Designing a minibinder for a RES domain-containing protein

The target is a RES domain-containing protein from Pseudoxanthomonas.

Target sequence: MSPALTAYSVTAGPAPTQTLALTVRPARWTSGATPVIYASEHAAAALLEYRAHLQSSPTEDLKLLQLQLPEAAVHELELGPDLPWRERPYREDVQALGDAWLARGNTLVARVPSSLIPHEYNLLINPQHPLFAQVQYAPTVAFRLDQRLG

Starting binder sequence: SKFKKAIKKLKEALDSGKLAKNLGLSPEQVKQIKAALDELDDDADDDDDDIYLTLYIYRTPAGQILANLVVSPANGDPKLKELLFSSQ

Here is the predicted structure of the unmutated complex.
Amino acid sequence: MSPALTAYSVTAGPAPTQTLALTVRPARWTSGATPVIYASEHAAAALLEYRAHLQSSPTEDLKLLQLQLPEAAVHELELGPDLPWRERPYREDVQALGDAWLARGNTLVARVPSSLIPHEYNLLINPQHPLFAQVQYAPTVAFRLDQRLG
Amino acid sequence: SKFKKAIKKLKEALDSGKLAKNLGLSPEQVKQIKAALDELDDDADDDDDDIYLTLYIYRTPAGQILANLVVSPANGDPKLKELLFSSQ
């Protein structure tokens, strides 16, 4: 069993609200057939993930969502040594790994490598897992993207 | 289509009660989200595999829960369809 974790995501929006995105679309580790939450182990990584998907510089405040996850087991997705998980467009065999984890439903969190930062990880969070009801939201922190980042 | 399958799976997740309980959604909010999903399903072609769905859950400082469905094309110019649902 792993210690308690904080998961991070970055969003934009016009109001001081916490925004949780449930992904039902194809992404790197899931096909979109089952709702899942993507997050990062570190706030800086969450910002990089947000910036990497952004086509233009944001003109509004960003918000850092902080999910305090209960103490629970974290599943490490088993990547074969030759699995080309970094490729785009996203591969169905890579998506099948996350889908299988969701279908098993035995852990709240799965940990996956980041394609942006070597030796860093992102988190998949199963919003249908019973322990999700124990997730707490730390106060949202508003900030602006530094001009030098885009 | 993958889009229609995503709608079906999200409705099933909402119907199971696990997702709604975990997100703090009321039965009325679930009903509103499902009605919006039914409308999207009725409007979609059976072979629409290039349109994707995201469910956003917003938590206001007052503790209210709001929901939004966003429809995005995978290719071409985005046509964002934003549906806002009142919590409570």
């Amino acid at each position: 069993m792993s210690p308690a974790l904080t998961a991070y995501s970055v969003t934009a929006g016009p109001a001081p609200t916490q925004t949780l995105a449930l992904t039902v679309r194809p992404a790197r580790w899931t096909s979109g057939a089952t709702p899942v939450i993507y997050a990062s182990e570190h706030a800086a990584a969450a910002l990089l993930e947000y910036r990497a998907h952004l086509q233009s510089s944001p003109t509004e405040d960003l918000k850092l969502l902080q999910l305090q996850l209960p103490e629970a087991a974290v599943h490490e997705l088993e990547l074969g040594p030759d699995l080309p998980w970094r490729e785009r467009p996203y591969r169905e065999d890579v998506q099948a790994l996350g889908d299988a984890w969701l279908a098993r439903g035995n852990t709240l969190v799965a940990r996956v490598p980041s394609s942006l930062i070597p030796h860093e990880y992102n988190l998949l969070i199963n919003p249908q897992h019973p322990l999700f009801a124990q997730v707490q939201y730390a106060p949202t922190v508003a900030f602006r993207l530094d001009q030098r980042l885009g | 289509s993958k889009f229609k399958k995503a709608i079906k799976k999200l409705k099933e997740a909402l119907d199971s009660g696990k997702l709604a309980k975990n997100l703090g959604l009321s039965p009325e909010q679930v009903k509103q989200i499902k009605a919006a999903l039914d409308e999207l399903d009725d409007d979609a072609d059976d072979d629409d595999d290039d349109i994707y769905l995201t469910l956003y859950i917003y938590r206001t400082p007052a503790g209210q829960i709001l929901a939004n469905l966003v429809v995005s094309p995978a290719n071409g110019d985005p046509k964002l369809k934003e549906l806002l649902f009142s919590s409570q």

All structures and binding effects here are computed predictions, not measurements.

1. Ala6→Ser changes a residue in the binder's first helix that only grazes target Val24. The design scores about level with the starting binder, which remains the best design so far. Ser6 hydrogen-bonds to the backbone of Val24, but binder Pro61 loses touch with target Pro16, so the small changes may cancel.

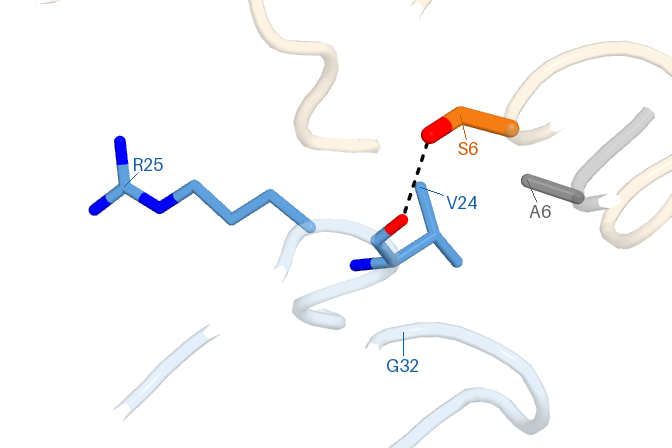
Ala6→Ser beside target Val24, Arg25 and Gly32, with the old side chain gray, the new one orange and target residues blue. Dashes in these pictures mark polar contacts in a single prediction; the text follows the consensus of the predictions, so the two can differ.

2. Arg59→Phe/Leu80→Ile alters the binder's first and third strands. Arg59 pairs its backbone with target Gln18 and both hydrogen-bonds to and rests against target Tyr137, while Leu80 has no lasting target contact. This design scores above the starting binder, and both mutations are carried forward. Phe59 keeps the backbone pairing and lies against target Gln18, Leu20 and Tyr137. The ring probably suits this largely nonpolar patch better than a charge does, although its effect is not separated from that of Ile80, which stays off the interface.

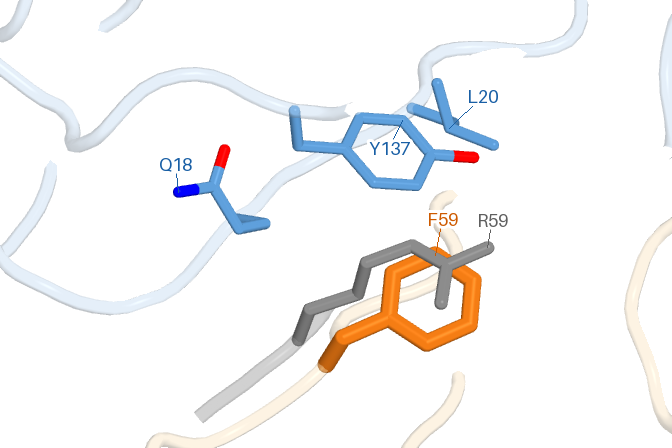
Arg59→Phe with target Gln18, Leu20 and Tyr137.

3. Leu53→Phe/Thr54→Val/Phe59→Lys lies entirely in the first strand. Leu53 touches target Val24, Thr54 touches target Ala21, and Phe59 covers the patch just described. The result falls below the best design so far. Phe53 still meets Val24, but Val54 only brushes the target, and Lys59 gives up the packing against Gln18 and Leu20. Reduced nonpolar contact is a plausible cause, though no single mutation can be blamed.

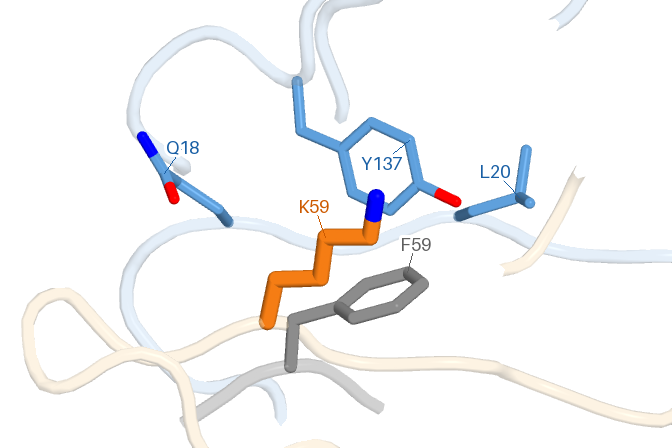
Phe59→Lys with target Gln18, Leu20 and Tyr137.

4. Ala13→Glu/Leu53→Phe/Tyr56→Arg spans the first helix and first strand. Ala13 sits against target Pro35, Leu53 against target Val24, and Tyr56 across target Thr19 and Ala21. The design scores far below the best so far, and no reliable binding arrangement emerges. Putting charges at two packing positions may be responsible, but there are no dependable new contacts to check this against.

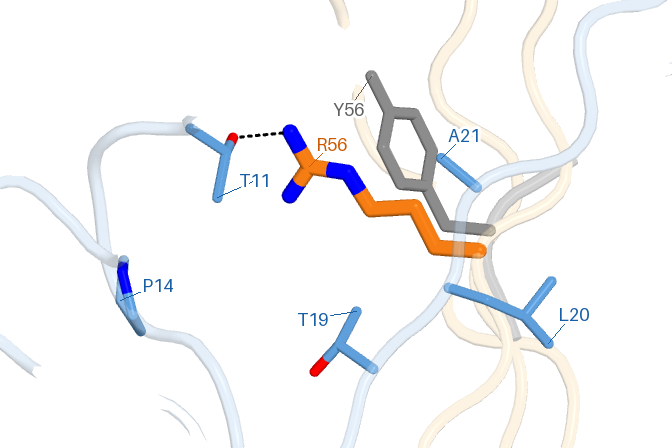
Tyr56→Arg with target Thr11, Pro14, Thr19, Leu20 and Ala21.

5. Leu19→Phe/Leu23→Val/Phe59→Arg combines two second-helix mutations with a return to the original residue 59. Leu19 contacts target Leu22, Pro127 and Gln128, while Leu23 lightly touches target Leu20, Leu22 and Phe132. Together the mutations are predicted to destabilize the complex greatly. Phe19 loses Gln128, Val23 settles against Phe132, and Arg59 retains only its backbone bond to target Gln18. Lost packing at 59 and an awkwardly bulky ring at 19 could both contribute.

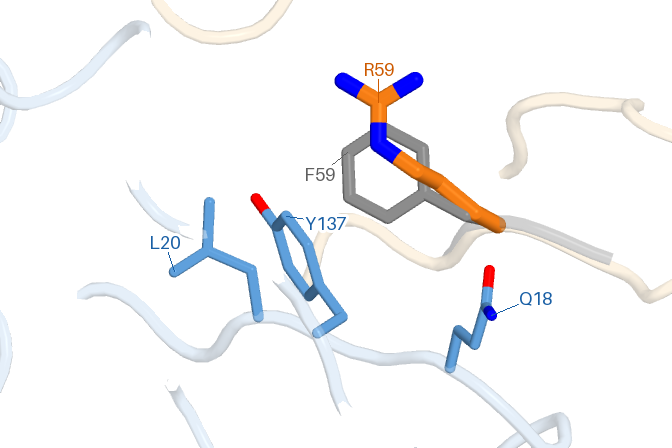
Phe59→Arg with target Gln18, Leu20 and Tyr137.

6. Leu19→Val changes only the second-helix residue lying against target Leu22, Pro127 and Gln128. It scores far below the best design so far, and the binder can no longer be placed with confidence. Valine is also hydrophobic, but it is shorter and branches next to the backbone, a shape that helices tolerate less well. This site therefore seems to need reach and shape as well as nonpolar character.

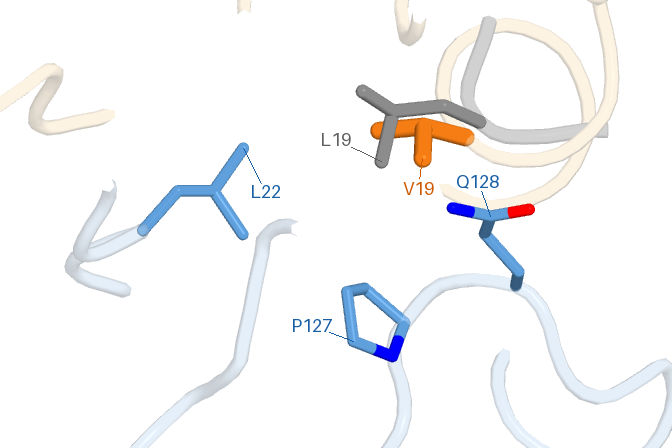
Leu19→Val with target Leu22, Pro127 and Gln128.

7. Lys18→Tyr/Ile57→Ala/Phe59→Tyr affects the second helix, where Lys18 touches target Gln128, and the first strand, where Ile57 and Phe59 pair with the backbones of target Leu20 and Gln18. Strong destabilization is predicted, and the binder's position is uncertain. Alanine favors strands less than isoleucine does and might loosen the pairing, but either tyrosine could also be at fault.

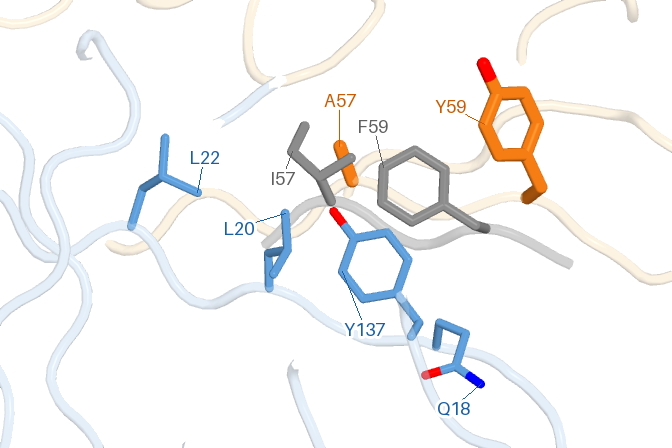
Phe59→Tyr and Ile57→Ala, with the variant laid onto the earlier design's pose, near target Gln18, Leu20, Leu22 and Tyr137.

8. Leu53→Gln puts a polar amide where the first strand touches target Val24. The design scores below the best so far. Gln53 instead contacts target Arg25, with a hydrogen bond involving the backbone, and binder Leu19 loses target Leu22. Some packing appears elsewhere, but apparently too little to replace these hydrophobic contacts.

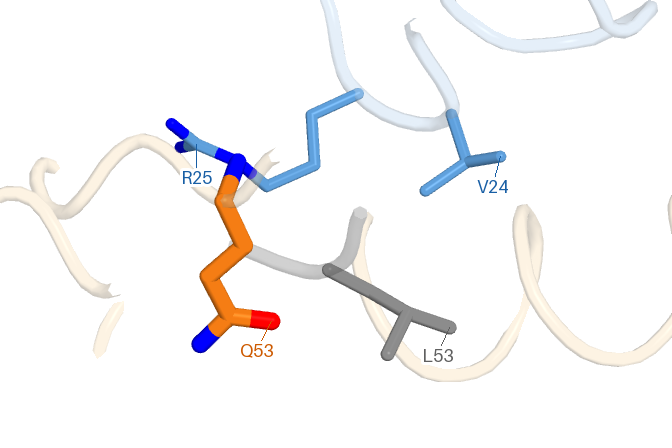
Leu53→Gln with target Val24 and Arg25.

9. Ile57→Met replaces a first-strand residue whose backbone hydrogen-bonds to that of target Leu20. The mutation is predicted to destabilize the complex. Met57 keeps the bond and adds packing against Leu20, yet binder Leu55 stops packing against target Leu22. The branched isoleucine may hold the strand in a shape that serves its neighbors better.

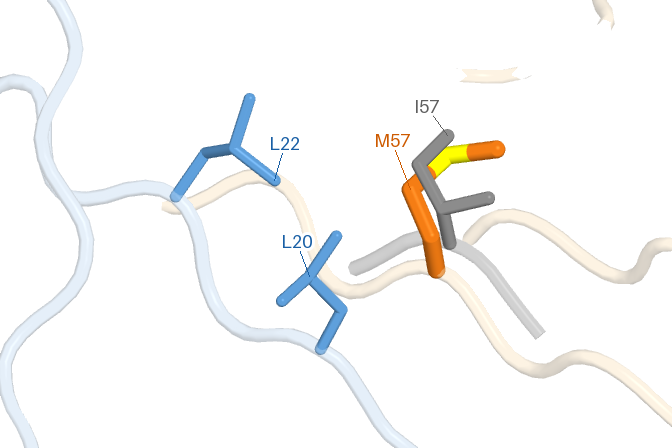
Ile57→Met with target Leu20 and Leu22.

10. Tyr58→Phe removes the hydroxyl from a first-strand ring resting on target Thr17 and Thr19. This scores below the best design so far. Phe58 only skims target Gln18 and Thr19, and the lost packing seems to outweigh a new backbone hydrogen bond between binder Phe59 and target Thr17.

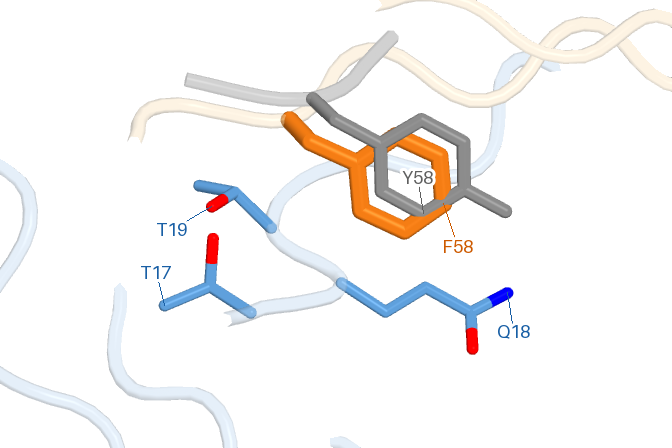
Tyr58→Phe with target Thr17, Gln18 and Thr19.

11. Lys9→His/Asn22→Leu/Ile57→Gln involves two helices and the first strand. Lys9 touches target Ala33, and Ile57 pairs with target Leu20. Asn22 hydrogen-bonds to the backbone of target Pro127 and His129 while leaning on target Phe132. The design lands far below the best so far, with no trustworthy model of the complex. Leucine cannot make asparagine's side-chain hydrogen bonds, which is one likely cost, although the other mutations may matter too.

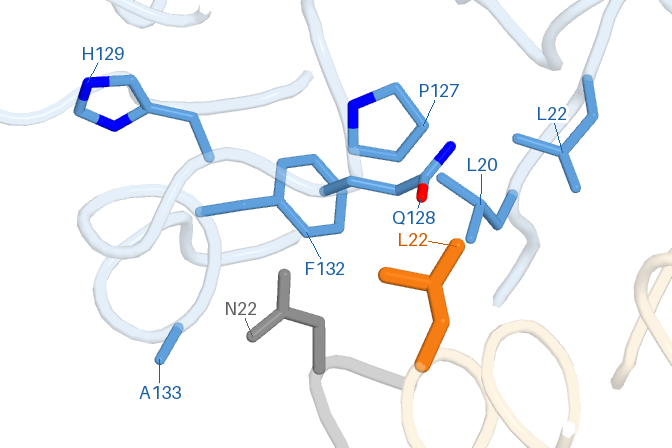
Asn22→Leu with target Leu20, Leu22, Pro127, Gln128, His129, Phe132 and Ala133.

12. Ala13→Phe/Leu55→Tyr/Ile57→Asn changes the helix contact with target Pro35 and the strand residues paired with target Leu22 and Leu20, respectively. A large destabilization is predicted. The binder shifts, so that Tyr55 pairs with Leu20 instead of Leu22 and Asn57 hardly reaches the target. Phe13 spreads over target Ala33, Thr34, Pro35 and Gln128, but this broader contact apparently cannot make up for a slipped strand.

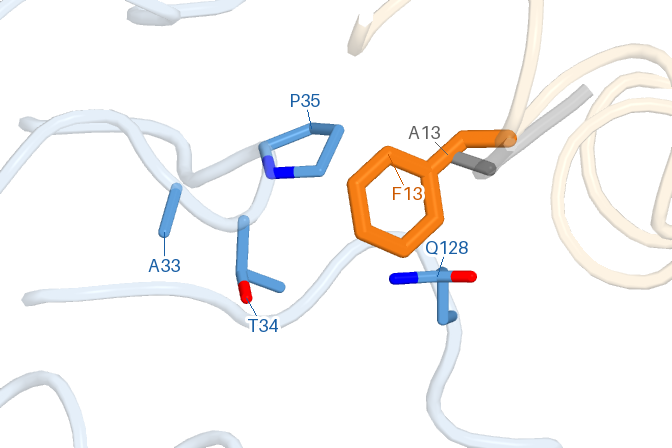
Ala13→Phe with target Ala33, Thr34, Pro35 and Gln128.

13. Lys9→Asn shortens a first-helix side chain that rests against target Ala33. The design scores above the best so far and takes its place. Asn9 preserves the contact and adds a hydrogen bond to the Ala33 backbone. A short, neutral amide probably meets this loop's backbone more readily than a long, flexible lysine can.

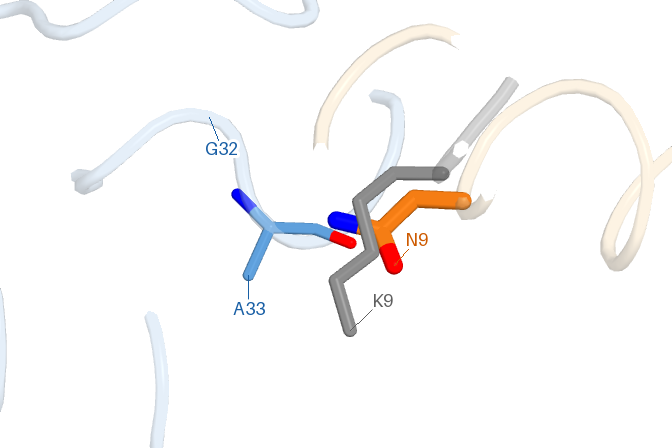
Lys9→Asn with target Gly32 and Ala33.

14. Tyr52→Thr replaces a first-strand ring that lies across target Arg25 and Pro26. It is predicted to destabilize the complex relative to the Asn9 design. Thr52 reaches Arg25 but not Pro26. Aromatic rings often stack well against proline, and threonine is probably too small to cover both residues.

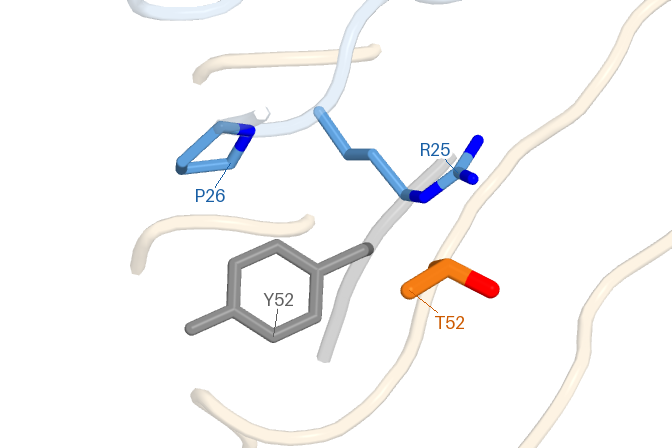
Tyr52→Thr with target Arg25 and Pro26.

15. Tyr52→Thr/Asp77→Pro again removes the ring from target Arg25 and Pro26, and also changes a binder loop residue with no persistent target contact. The pair scores far below the best design so far. Thr52 again touches only Arg25, and Pro77 stays off the interface. The contacts do not explain the larger drop, though proline might strain the binder's own loop.

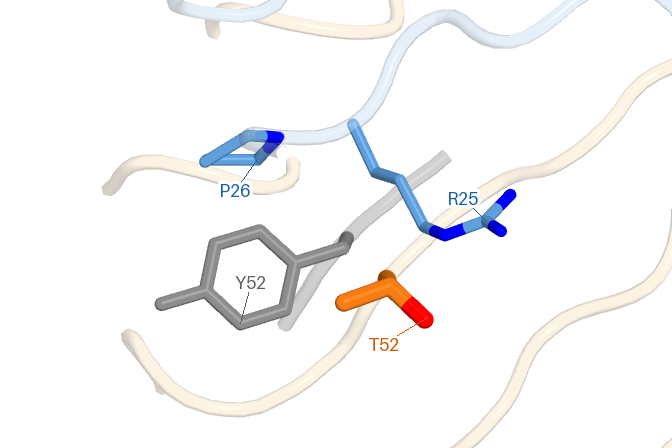
Tyr52→Thr in the double mutant, with target Arg25 and Pro26.

16. Leu53→Gln/Pro61→Gly alters the strand contact with target Val24 and a loop contact with target Pro16. The prediction is a much less stable complex. Gln53 makes only glancing contact, and Gly61 makes none that lasts. Between them, binder Leu55 loses its packing against target Leu22, and binder Phe59 loses its backbone bond to target Gln18. Loosening both ends may unsettle the whole strand.

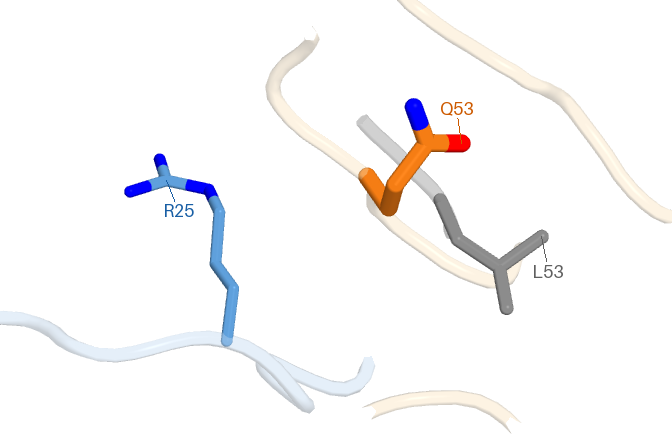
Leu53→Gln near target Arg25, with the old binder laid onto the new pose.

17. Leu55→Arg introduces a charge midway along the first strand, where leucine both pairs with the backbone of target Leu22 and packs against that residue. This scores far below the best design so far. The binder moves, Arg55 merely grazes target Gln18, and binder Ile57 loses its backbone bond to target Leu20. A long, charged side chain probably cannot be housed at this hydrophobic site without disrupting the pairing.

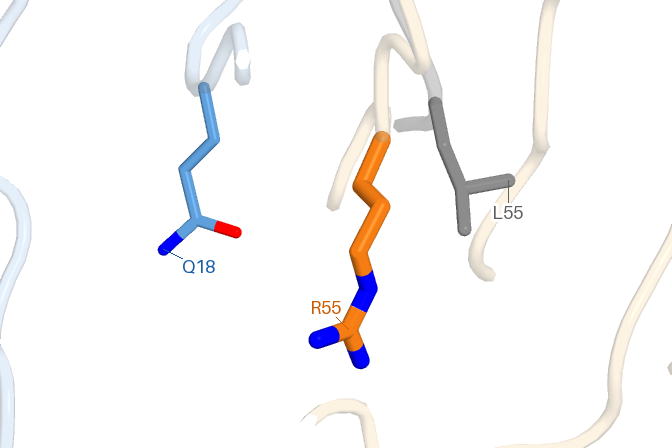
Leu55→Arg near target Gln18, with the old binder laid onto the new pose.

18. Leu19→Met/Leu23→Val/Tyr58→Leu revisits the second helix and first strand. Leu19 contacts target Leu22, Pro127 and Gln128; Leu23 brushes target Leu20, Leu22 and Phe132; and Tyr58 rests on target Thr17 and Thr19. The combination is predicted to stabilize the complex, and all three mutations are kept. Met19 trades Gln128 for target Pro35, Val23 packs against Leu20 and Phe132, and Leu58 holds on to Thr17. A closer hydrophobic fit of the helix is a reasonable explanation, but none of these mutations is tested alone, and Val23 also appears in the poorly scoring design 5.

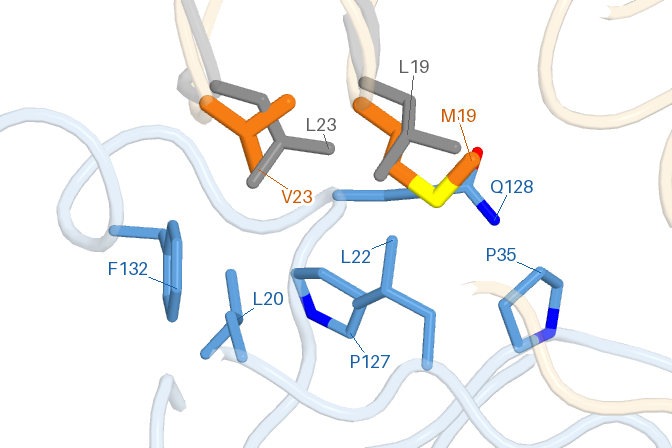
Leu19→Met and Leu23→Val with target Leu20, Leu22, Pro35, Pro127, Gln128 and Phe132.

19. Met19→Thr/Tyr52→Glu replaces the helix residue touching target Leu22, Pro35 and Pro127 and the ring covering target Arg25 and Pro26. The design scores far below the best so far. Thr19 retains only Pro127, while Glu52 forms a salt bridge with Arg25 but loses Pro26. The new charge pair seems a poor exchange for the lost packing, consistent with earlier shortening at both positions.

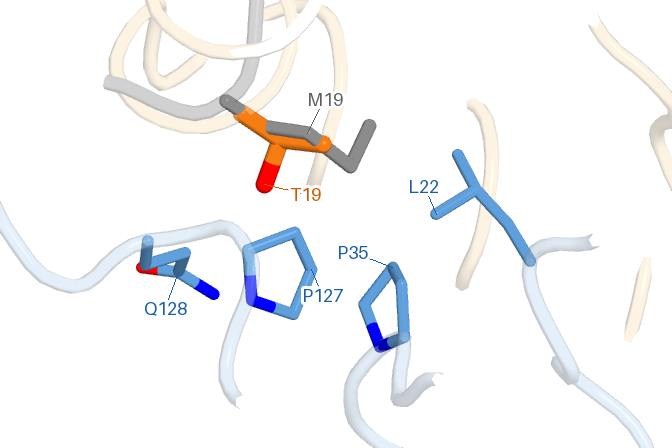
Met19→Thr with target Leu22, Pro35, Pro127 and Gln128.

The best design overall is design 18, which carries Lys9→Asn/Leu19→Met/Leu23→Val/Tyr58→Leu/Arg59→Phe/Leu80→Ile. It scores far above the starting binder, and its interface is predicted with confidence.

Final binder sequence: SKFKKAIKNLKEALDSGKMAKNVGLSPEQVKQIKAALDELDDDADDDDDDIYLTLYILFTPAGQILANLVVSPANGDPKIKELLFSSQ

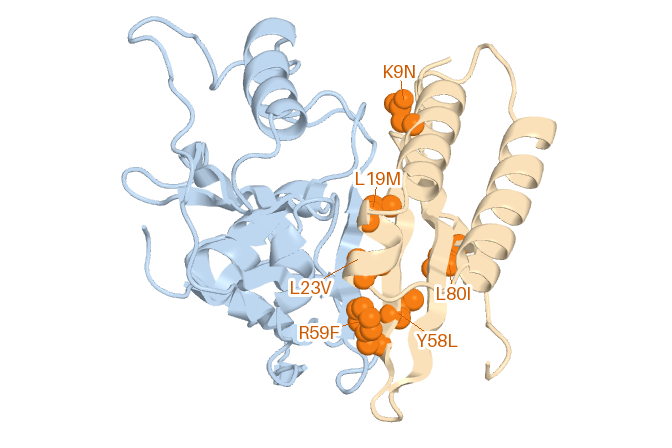
The final complex, with the target pale blue, the binder pale orange and side chains that differ from the start shown as orange spheres.

The predictions favor a binder strand whose positions 55, 57 and 59 pair with the backbones of target Leu22, Leu20 and Gln18. The preferred side chains are leucine at 55, branched isoleucine at 57 and probably phenylalanine at 59, against target Tyr137. Supporting them are a ring at binder position 52 over target Arg25 and Pro26, leucine at 53 on target Val24, and a side chain at 58 that reaches target Thr17.

In the binder's helices, the predictions favor methionine or leucine at 19, long and nonpolar enough to meet target Leu22 and Pro127. Asparagine at 9 can hydrogen-bond to the target backbone at Ala33 or, in the final model, Gly32. Binder Asn22 similarly bonds to the loop around target Pro127, and binder Val23 packs against target Leu20 and Phe132, although neither contribution is isolated.

The predictions disfavor short, branched residues at binder position 19, a charge at 55, glutamine at 53 and loss of the ring at 52. Here a new polar contact appears to help when it adds to the existing packing, and seems not to repay the loss of hydrophobic contact or strand pairing.